# Changes to an antibody Fv against a DNA-packaging protein from Eubacteriales

Target sequence: MSQVEDIRRALRISNDSLDDEIRDTIDAAVLDLRTAGAGRGDVDALTRMAVKLYARWQFDYRGKGEQYRQAYESLKAALSLCPEYREDDGDG

Starting Fv, numbered sequentially along each chain: VH: EVQLEESGPELVKPGASVKISCKASGYTDDDFLYNWLRQKPGQGLEWIGWVLFMFPSLNEKFKDKATLTADTSSSIVYMHLSSLTSDDNAVYFCTRDDEELDGEYWGEGTLLTVSS VL: DILMTQTPLSLPVSLGDQASISCRSSQSLLNSNGNHNLEWYLQKPGQSPTLLIYKASNRASGVPDRFSGSGSGTDFTLKISRVEAEDLGVYYCFQGATPPNTFGAGTKLEVK

Modelled complex:
Amino acid sequence: MSQVEDIRRALRISNDSLDDEIRDTIDAAVLDLRTAGAGRGDVDALTRMAVKLYARWQFDYRGKGEQYRQAYESLKAALSLCPEYREDDGDG
Amino acid sequence: EVQLEESGPELVKPGASVKISCKASGYTDDDFLYNWLRQKPGQGLEWIGWVLFMFPSLNEKFKDKATLTADTSSSIVYMHLSSLTSDDNAVYFCTRDDEELDGEYWGEGTLLTVSS
Amino acid sequence: DILMTQTPLSLPVSLGDQASISCRSSQSLLNSNGNHNLEWYLQKPGQSPTLLIYKASNRASGVPDRFSGSGSGTDFTLKISRVEAEDLGVYYCFQGATPPNTFGAGTKLEVK
Repeated sequence: MSQVEDIRRALRISNDSLDDEIRDTIDAAVLDLRTAGAGRGDVDALTRMAVKLYARWQFDYRGKGEQYRQAYESLKAALSLCPEYREDDGDG
Repeated sequence: EVQLEESGPELVKPGASVKISCKASGYTDDDFLYNWLRQKPGQGLEWIGWVLFMFPSLNEKFKDKATLTADTSSSIVYMHLSSLTSDDNAVYFCTRDDEELDGEYWGEGTLLTVSS
Repeated sequence: DILMTQTPLSLPVSLGDQASISCRSSQSLLNSNGNHNLEWYLQKPGQSPTLLIYKASNRASGVPDRFSGSGSGTDFTLKISRVEAEDLGVYYCFQGATPPNTFGAGTKLEVK
């Protein structure tokens, strides 16, 4: 199952009409994680969780986007402190 | 179908602590929002906090009373209540978003009775 | 804290009547996405509450279409077009927009 398909299901979207927006959202989440120094853990369970939380925040899933934002920010912060997820910004 | 199983009724002495559990039956992911609420006898509903993934957010009113945690591998969330008094007598509910439908699951409630 | 004021607190009806319950918040519930994080719950006697409406106007799955939610900003309404016996109980509005999340005091829908 593609990540776009996973996120579509997580948002309860029944067709592919928003797949381009979903893909852009996934790319934005990955970029945001990388910018925070948490981009080295790509395509693992915690990174996939972070993208899902981000998407639910951005789409205001069930009106609870603020709760998903807080969880996303907490996970991003935790990952940025984890050596295996830290991305060097040129000097370490 | 997912059901939320709360731990059974608790009868405790003043000053004790309890840990109430809420387990989602069936297969589910660990990325859903759980809420904890309480309802004192003859009164309305009061929000205690939520847990999303492993991250809690607690109503400031309960910061010295309650601690919310999760075991994401087992799909169980916990609420630890400390320094209990008769003011804590209530039914405690857990809830979770329904991943398959536009809905919510509710536990049956955990009756807490603090006896003198 | 956001105060949620429900009116009426008690609503006696005959079965088949239309019922209308008001919920007013002390602050706007509009979020940055243009939605209102306002929910309606029904608690039947001796049972856990169940979700009826989320985002002010969206019916939860399995909720009959005789239930409808409306409103914006600070003023919200739950309407039941034809009350059935299974609809009796206490109705609560809830905001999840601003911590701490808060409930209204409840409206008891009961037979005259």

All structures and binding effects here are computed predictions, with no experimental measurement behind them.

## Step 1: VH F to A at position 55, VH E to I at position 100, VL N to H at position 33

The modelled interface deteriorates, so the starting design remains the template. In CDR-H2, VH F55 lies against target S74 and L75, whereas alanine only grazes S74. VH I100 loses the backbone hydrogen bond to target R12. VL H33 adds contact with target W57, but the losses, which cannot be separated, seem to outweigh it.

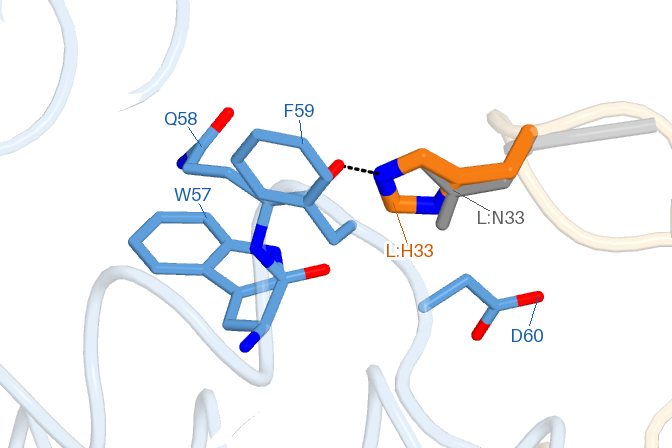
VL N to H at position 33 beside target W57, Q58, F59 and D60, with the old side chain gray, the new one orange and the target blue. Only one of the repeated predictions is pictured each time, with dashes for its possible hydrogen bonds; the text goes by what most predictions agree on, which may be fewer bonds.

## Step 2: VH D to S at position 98, VH L to I at position 101

Predicted affinity is higher, and both CDR-H3 changes enter the template. VH L101 only brushes target R12 and R62, while isoleucine settles against Y61 and R62. VH position 98 makes little contact either way, and VH D97 gains contact with target R62. Closer packing on this target loop may explain the gain, though neither change is tested alone.

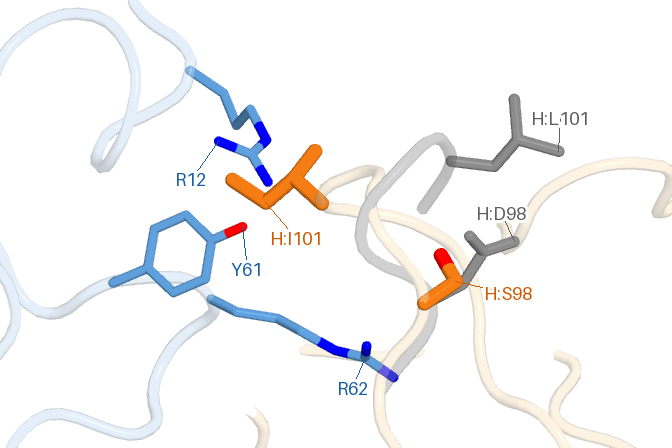
VH D to S at position 98 and L to I at position 101 near target R12, Y61 and R62, with the old binder laid onto the new pose.

## Step 3: VH F to G at position 32, VL N to K at position 33, VL N to Y at position 101

Together these changes are predicted to strengthen binding, and all are carried forward. In CDR-L1, the template's VL N33 rests only on target D60; the longer lysine spans W57, Q58 and D60 and hydrogen-bonds to Q58. In CDR-L3, VL Y101 turns a glancing contact with target Q67 into packing and a hydrogen bond. VH position 32 has no steady contact before or after. Greater reach plausibly helps, but no single change can take the credit.

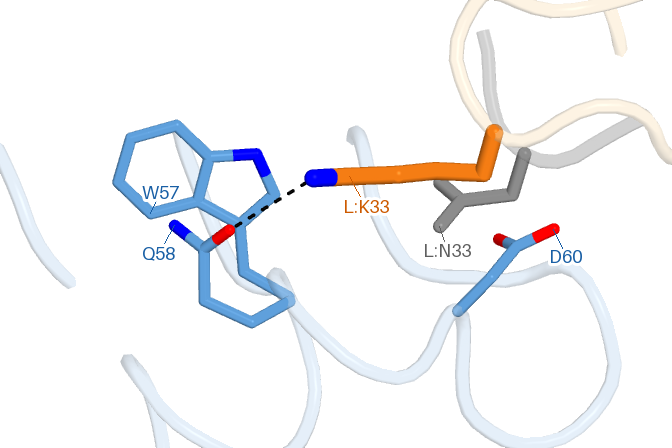
VL N to K at position 33 beside target W57, Q58 and D60.

## Step 4: VH G to D at position 103, VL N to I at position 35

The modelled interface deteriorates sharply, and the template stays. The backbone of VH G103, in CDR-H3, hydrogen-bonds to target R62; aspartate hardly reaches that residue despite its complementary charge. VL I35 has no polar side chain to replace the asparagine's hydrogen bond to target D60. Either loss could be responsible.

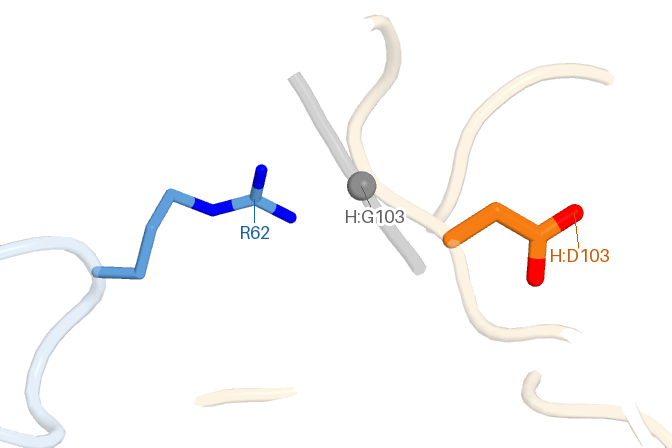
VH G to D at position 103 beside target R62.

## Step 5: VH E to R at position 100

Predicted affinity is about the same, so the template is kept. Both residues hydrogen-bond to target R12 through their backbone, which probably explains why reversing the charge matters so little. Neighbouring VH E99 trades a salt bridge with target K52 for contact with A10.

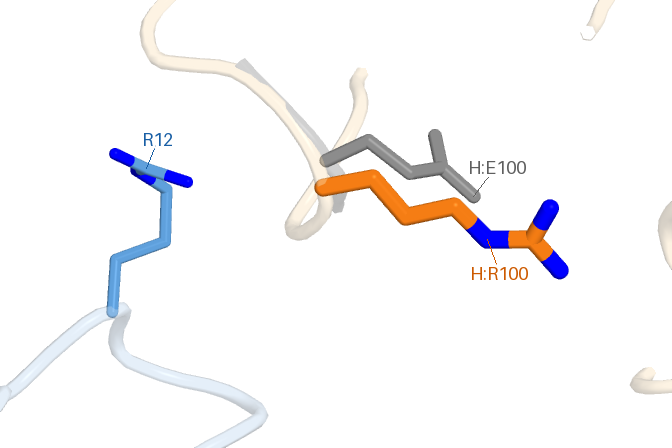
VH E to R at position 100 beside target R12.

## Step 6: VH L to I at position 52

The modelled interface improves, and this variant becomes the template. Leucine in CDR-H2 contacts target L53, Y68 and A71; isoleucine keeps the last two and exchanges L53 for Q67. Branching nearer the backbone may fit this helical surface better. The gain comes even though VH E99 loses its salt bridge to target K52 and VH E100 its hydrogen bond to R12.

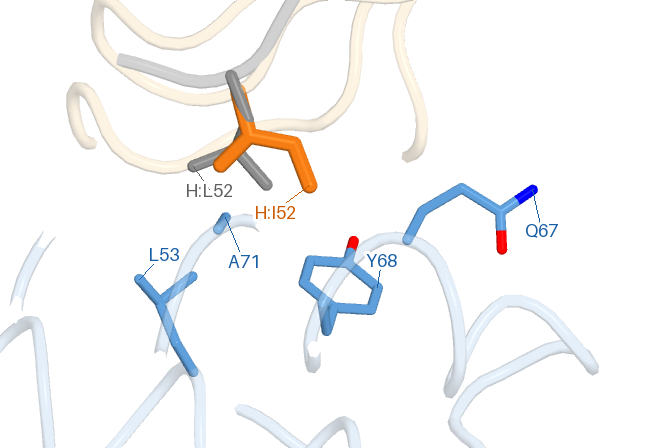
VH L to I at position 52 among target L53, Q67, Y68 and A71.

## Step 7: VH D to L at position 30, VH F to A at position 55, VH G to N at position 103

Predicted affinity is much lower, and none of these changes is kept. VH position 30 only skims target M49 with either side chain. VH A55 gives up target S74 and L75 for A71, and VH N103 loses the bond to target R62. The Fv shifts, perhaps because two separate anchors go at once.

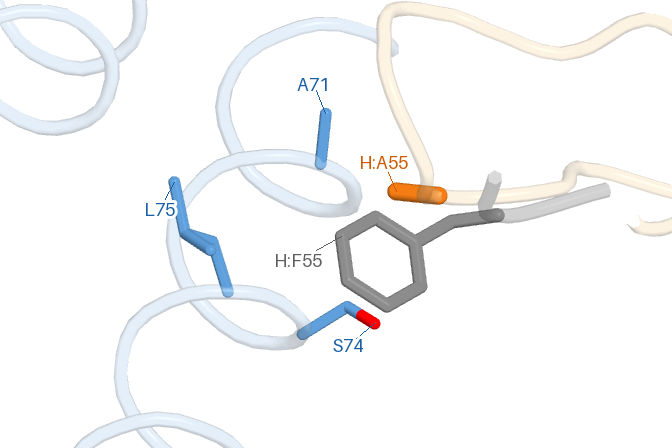
VH F to A at position 55 near target A71, S74 and L75.

## Step 8: VH D to S at position 29

Predicted binding is essentially unchanged, as is the template. Serine in CDR-H1 cannot form the aspartate's salt bridge with target K52, while VH E100 regains its bond to target R12. The bridge seems dispensable, possibly because VH D31 also pairs with that lysine.

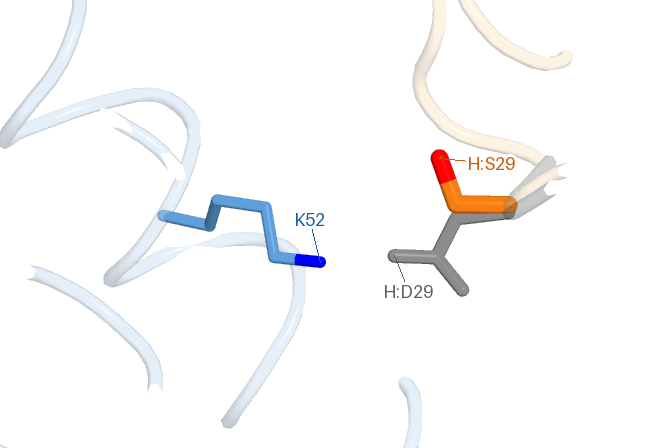
VH D to S at position 29 beside target K52.

## Step 9: VH I to D at position 52, VL Y to R at position 101

This pair is predicted to weaken binding severely and is discarded. The Fv cannot be placed reliably, so the new contacts are unknown. Aspartate puts a charge where isoleucine meets target Y68 and A71, and arginine removes the ring lying on target Q67. Burying charge is a plausible but unproven cause.

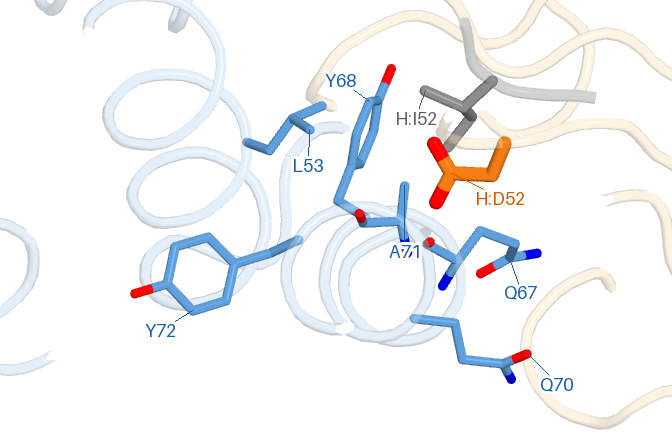
VH I to D at position 52 near target L53, Q67, Y68, Q70, A71 and Y72, with the variant laid onto the earlier pose.

## Step 10: VH D to S at position 31

The modelled interface holds roughly level, and the template stays. VH D31 lies on target M49 and K52 and forms salt bridges with K52 and R56. Serine contacts M49 and L53 and hydrogen-bonds to R56, so a small neutral polar group appears sufficient.

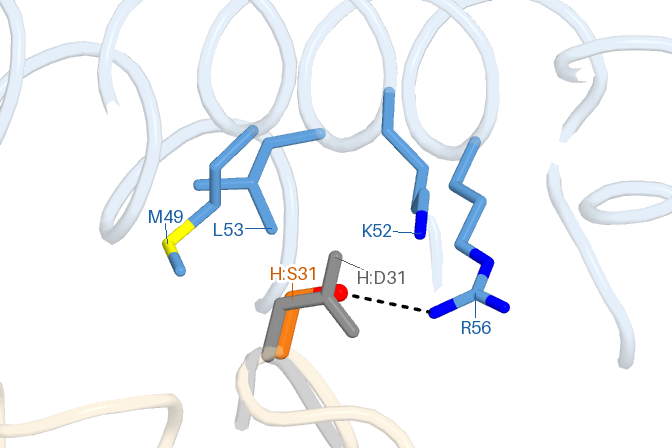
VH D to S at position 31 among target M49, K52, L53 and R56.

## Step 11: VH I to F at position 52

Predicted affinity is lower, and isoleucine is retained. The ring keeps target A71 but leaves Q67 and Y68 for M49 and L53. Although some packing is gained elsewhere, salt bridges from VH D31 to target R56 and from VL E39 to target K64 disappear. The extra bulk probably disturbs the surrounding fit.

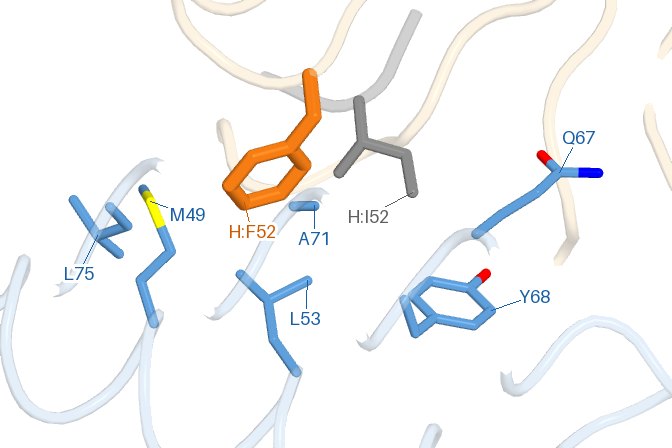
VH I to F at position 52 among target M49, L53, Q67, Y68, A71 and L75.

## Step 12: VH I to F at position 52, VH S to D at position 98, VH D to Q at position 102

Here the modelled interface deteriorates greatly, leaving the template in place. VH F52 again moves toward target M49 and L53. The backbone bond of VH position 98 switches from target Y61 to R12, and VH Q102 leans on R12, which aspartate scarcely reaches. VL Y101 loses its hydrogen bond to target Q67. The drop is larger than with phenylalanine alone, suggesting a further cost from the CDR-H3 changes.

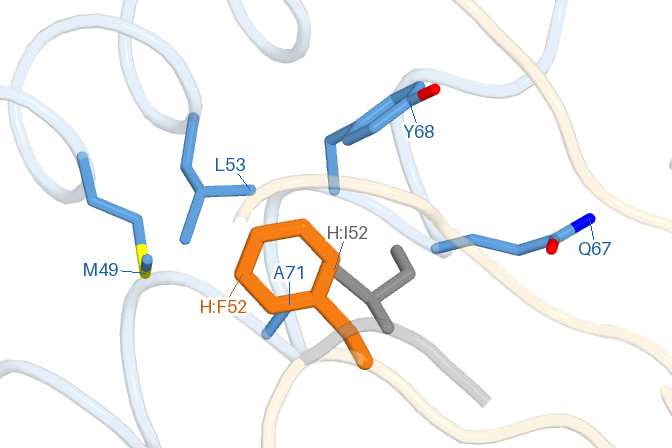
VH I to F at position 52 among target M49, L53, Q67, Y68 and A71.

## Step 13: VH D to V at position 30, VH I to P at position 52

These changes are predicted to weaken binding considerably and are dropped. VH V30 loses an already faint contact with target M49. Of isoleucine's three target partners, VH P52 keeps only A71, and adjacent VH F53 leaves target L46. Proline may be too compact or may distort CDR-H2, though its effect is not isolated.

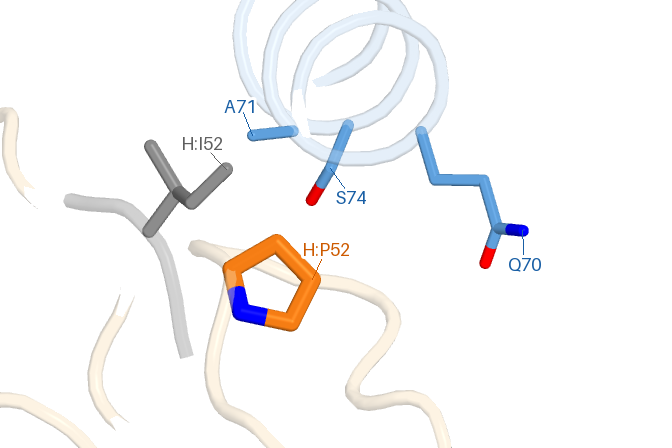
VH I to P at position 52 near target Q70, A71 and S74, with the old binder laid onto the new pose.

## Step 14: VL N to S at position 37

Predicted affinity hardly moves, and the template keeps asparagine. Both side chains hydrogen-bond from CDR-L1 to the backbone of target G63, so the shorter one apparently does the same job.

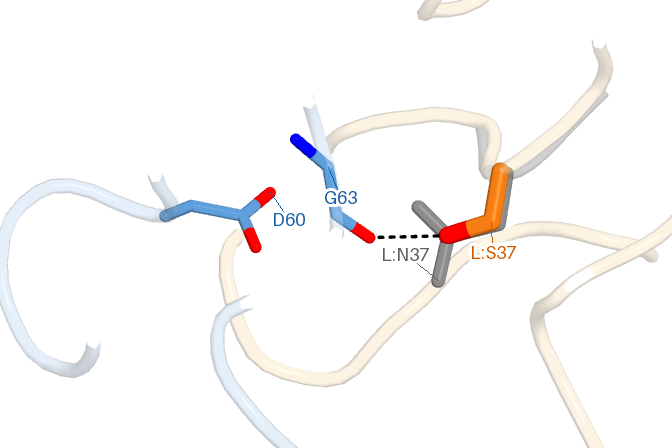
VL N to S at position 37 near target D60 and G63.

## Step 15: VH G to W at position 103, VL N to Y at position 31

A large fall in predicted affinity leaves the template as it is. VH W103 has no steady contact to replace glycine's bond to target R62. VL Y31 gives up the hydrogen bond to target D60 and lies on R62 and G63. The Fv shifts, suggesting that this target loop cannot accommodate both rings in the original pose.

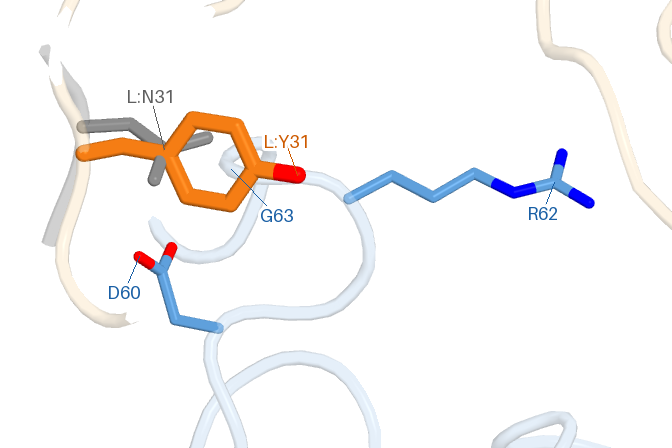
VL N to Y at position 31 near target D60, R62 and G63, with the old binder laid onto the new pose.

## Step 16: VH F to L at position 53, VH G to Y at position 103, VL N to W at position 35

The modelled interface deteriorates markedly, and the changes are not kept. Phenylalanine at VH position 53 covers target L46 and M49, but leucine reaches only M49. VH Y103 loses the bond to target R62, and VL W35 trades a hydrogen bond to target D60 for contact with G63. Each loss may contribute.

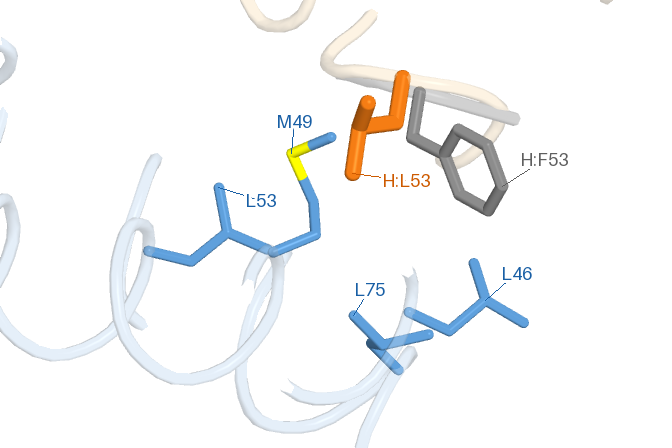
VH F to L at position 53 near target L46, M49, L53 and L75.

## The final design and what the predictions favor

The best design comes from step 6, with a confidently modelled interface and much higher predicted affinity than the start. It carries G32, I52, S98 and I101 in VH, and K33 and Y101 in VL.

Final sequence: VH: EVQLEESGPELVKPGASVKISCKASGYTDDDGLYNWLRQKPGQGLEWIGWVIFMFPSLNEKFKDKATLTADTSSSIVYMHLSSLTSDDNAVYFCTRDSEEIDGEYWGEGTLLTVSS VL: DILMTQTPLSLPVSLGDQASISCRSSQSLLNSKGNHNLEWYLQKPGQSPTLLIYKASNRASGVPDRFSGSGSGTDFTLKISRVEAEDLGVYYCFQGATPPYTFGAGTKLEVK

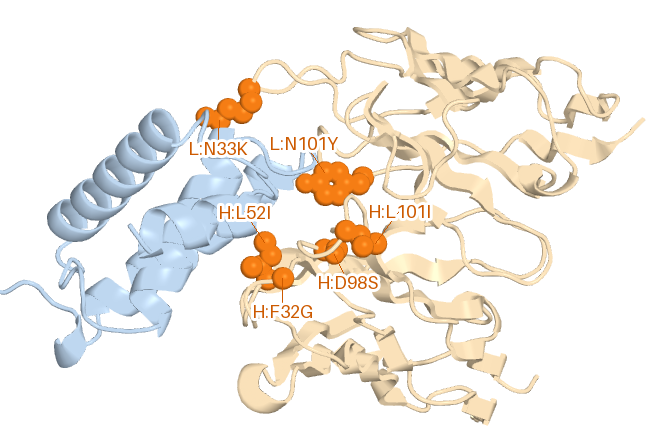
The final complex, with the target pale blue, the binder pale orange and side chains that differ from the start as orange spheres.

On the target's helices, the predictions favor hydrophobic side chains of matching size. The clearest case is VH position 52, against target Q67, Y68 and A71, where isoleucine outperforms leucine and phenylalanine. The rings of VH F53, on target L46 and M49, and VH F55, on target S74 and L75, appear worth keeping, as does VL Y101 on target Q67.

Around target residues 57 to 63, they favor polar contacts: VL N31 and N35 for D60, VL K33 for Q58, asparagine or serine at VL position 37 for G63, and the backbone of VH S98 and G103 for Y61 and R62. Charge seems to matter little at VH positions 29, 31 and 100, each tested singly.

The predictions argue against aspartate or proline at VH position 52, large or nonpolar replacements for VL N31 and N35, and any of the side chains tried in place of VH G103, although all of these are tested only alongside other changes.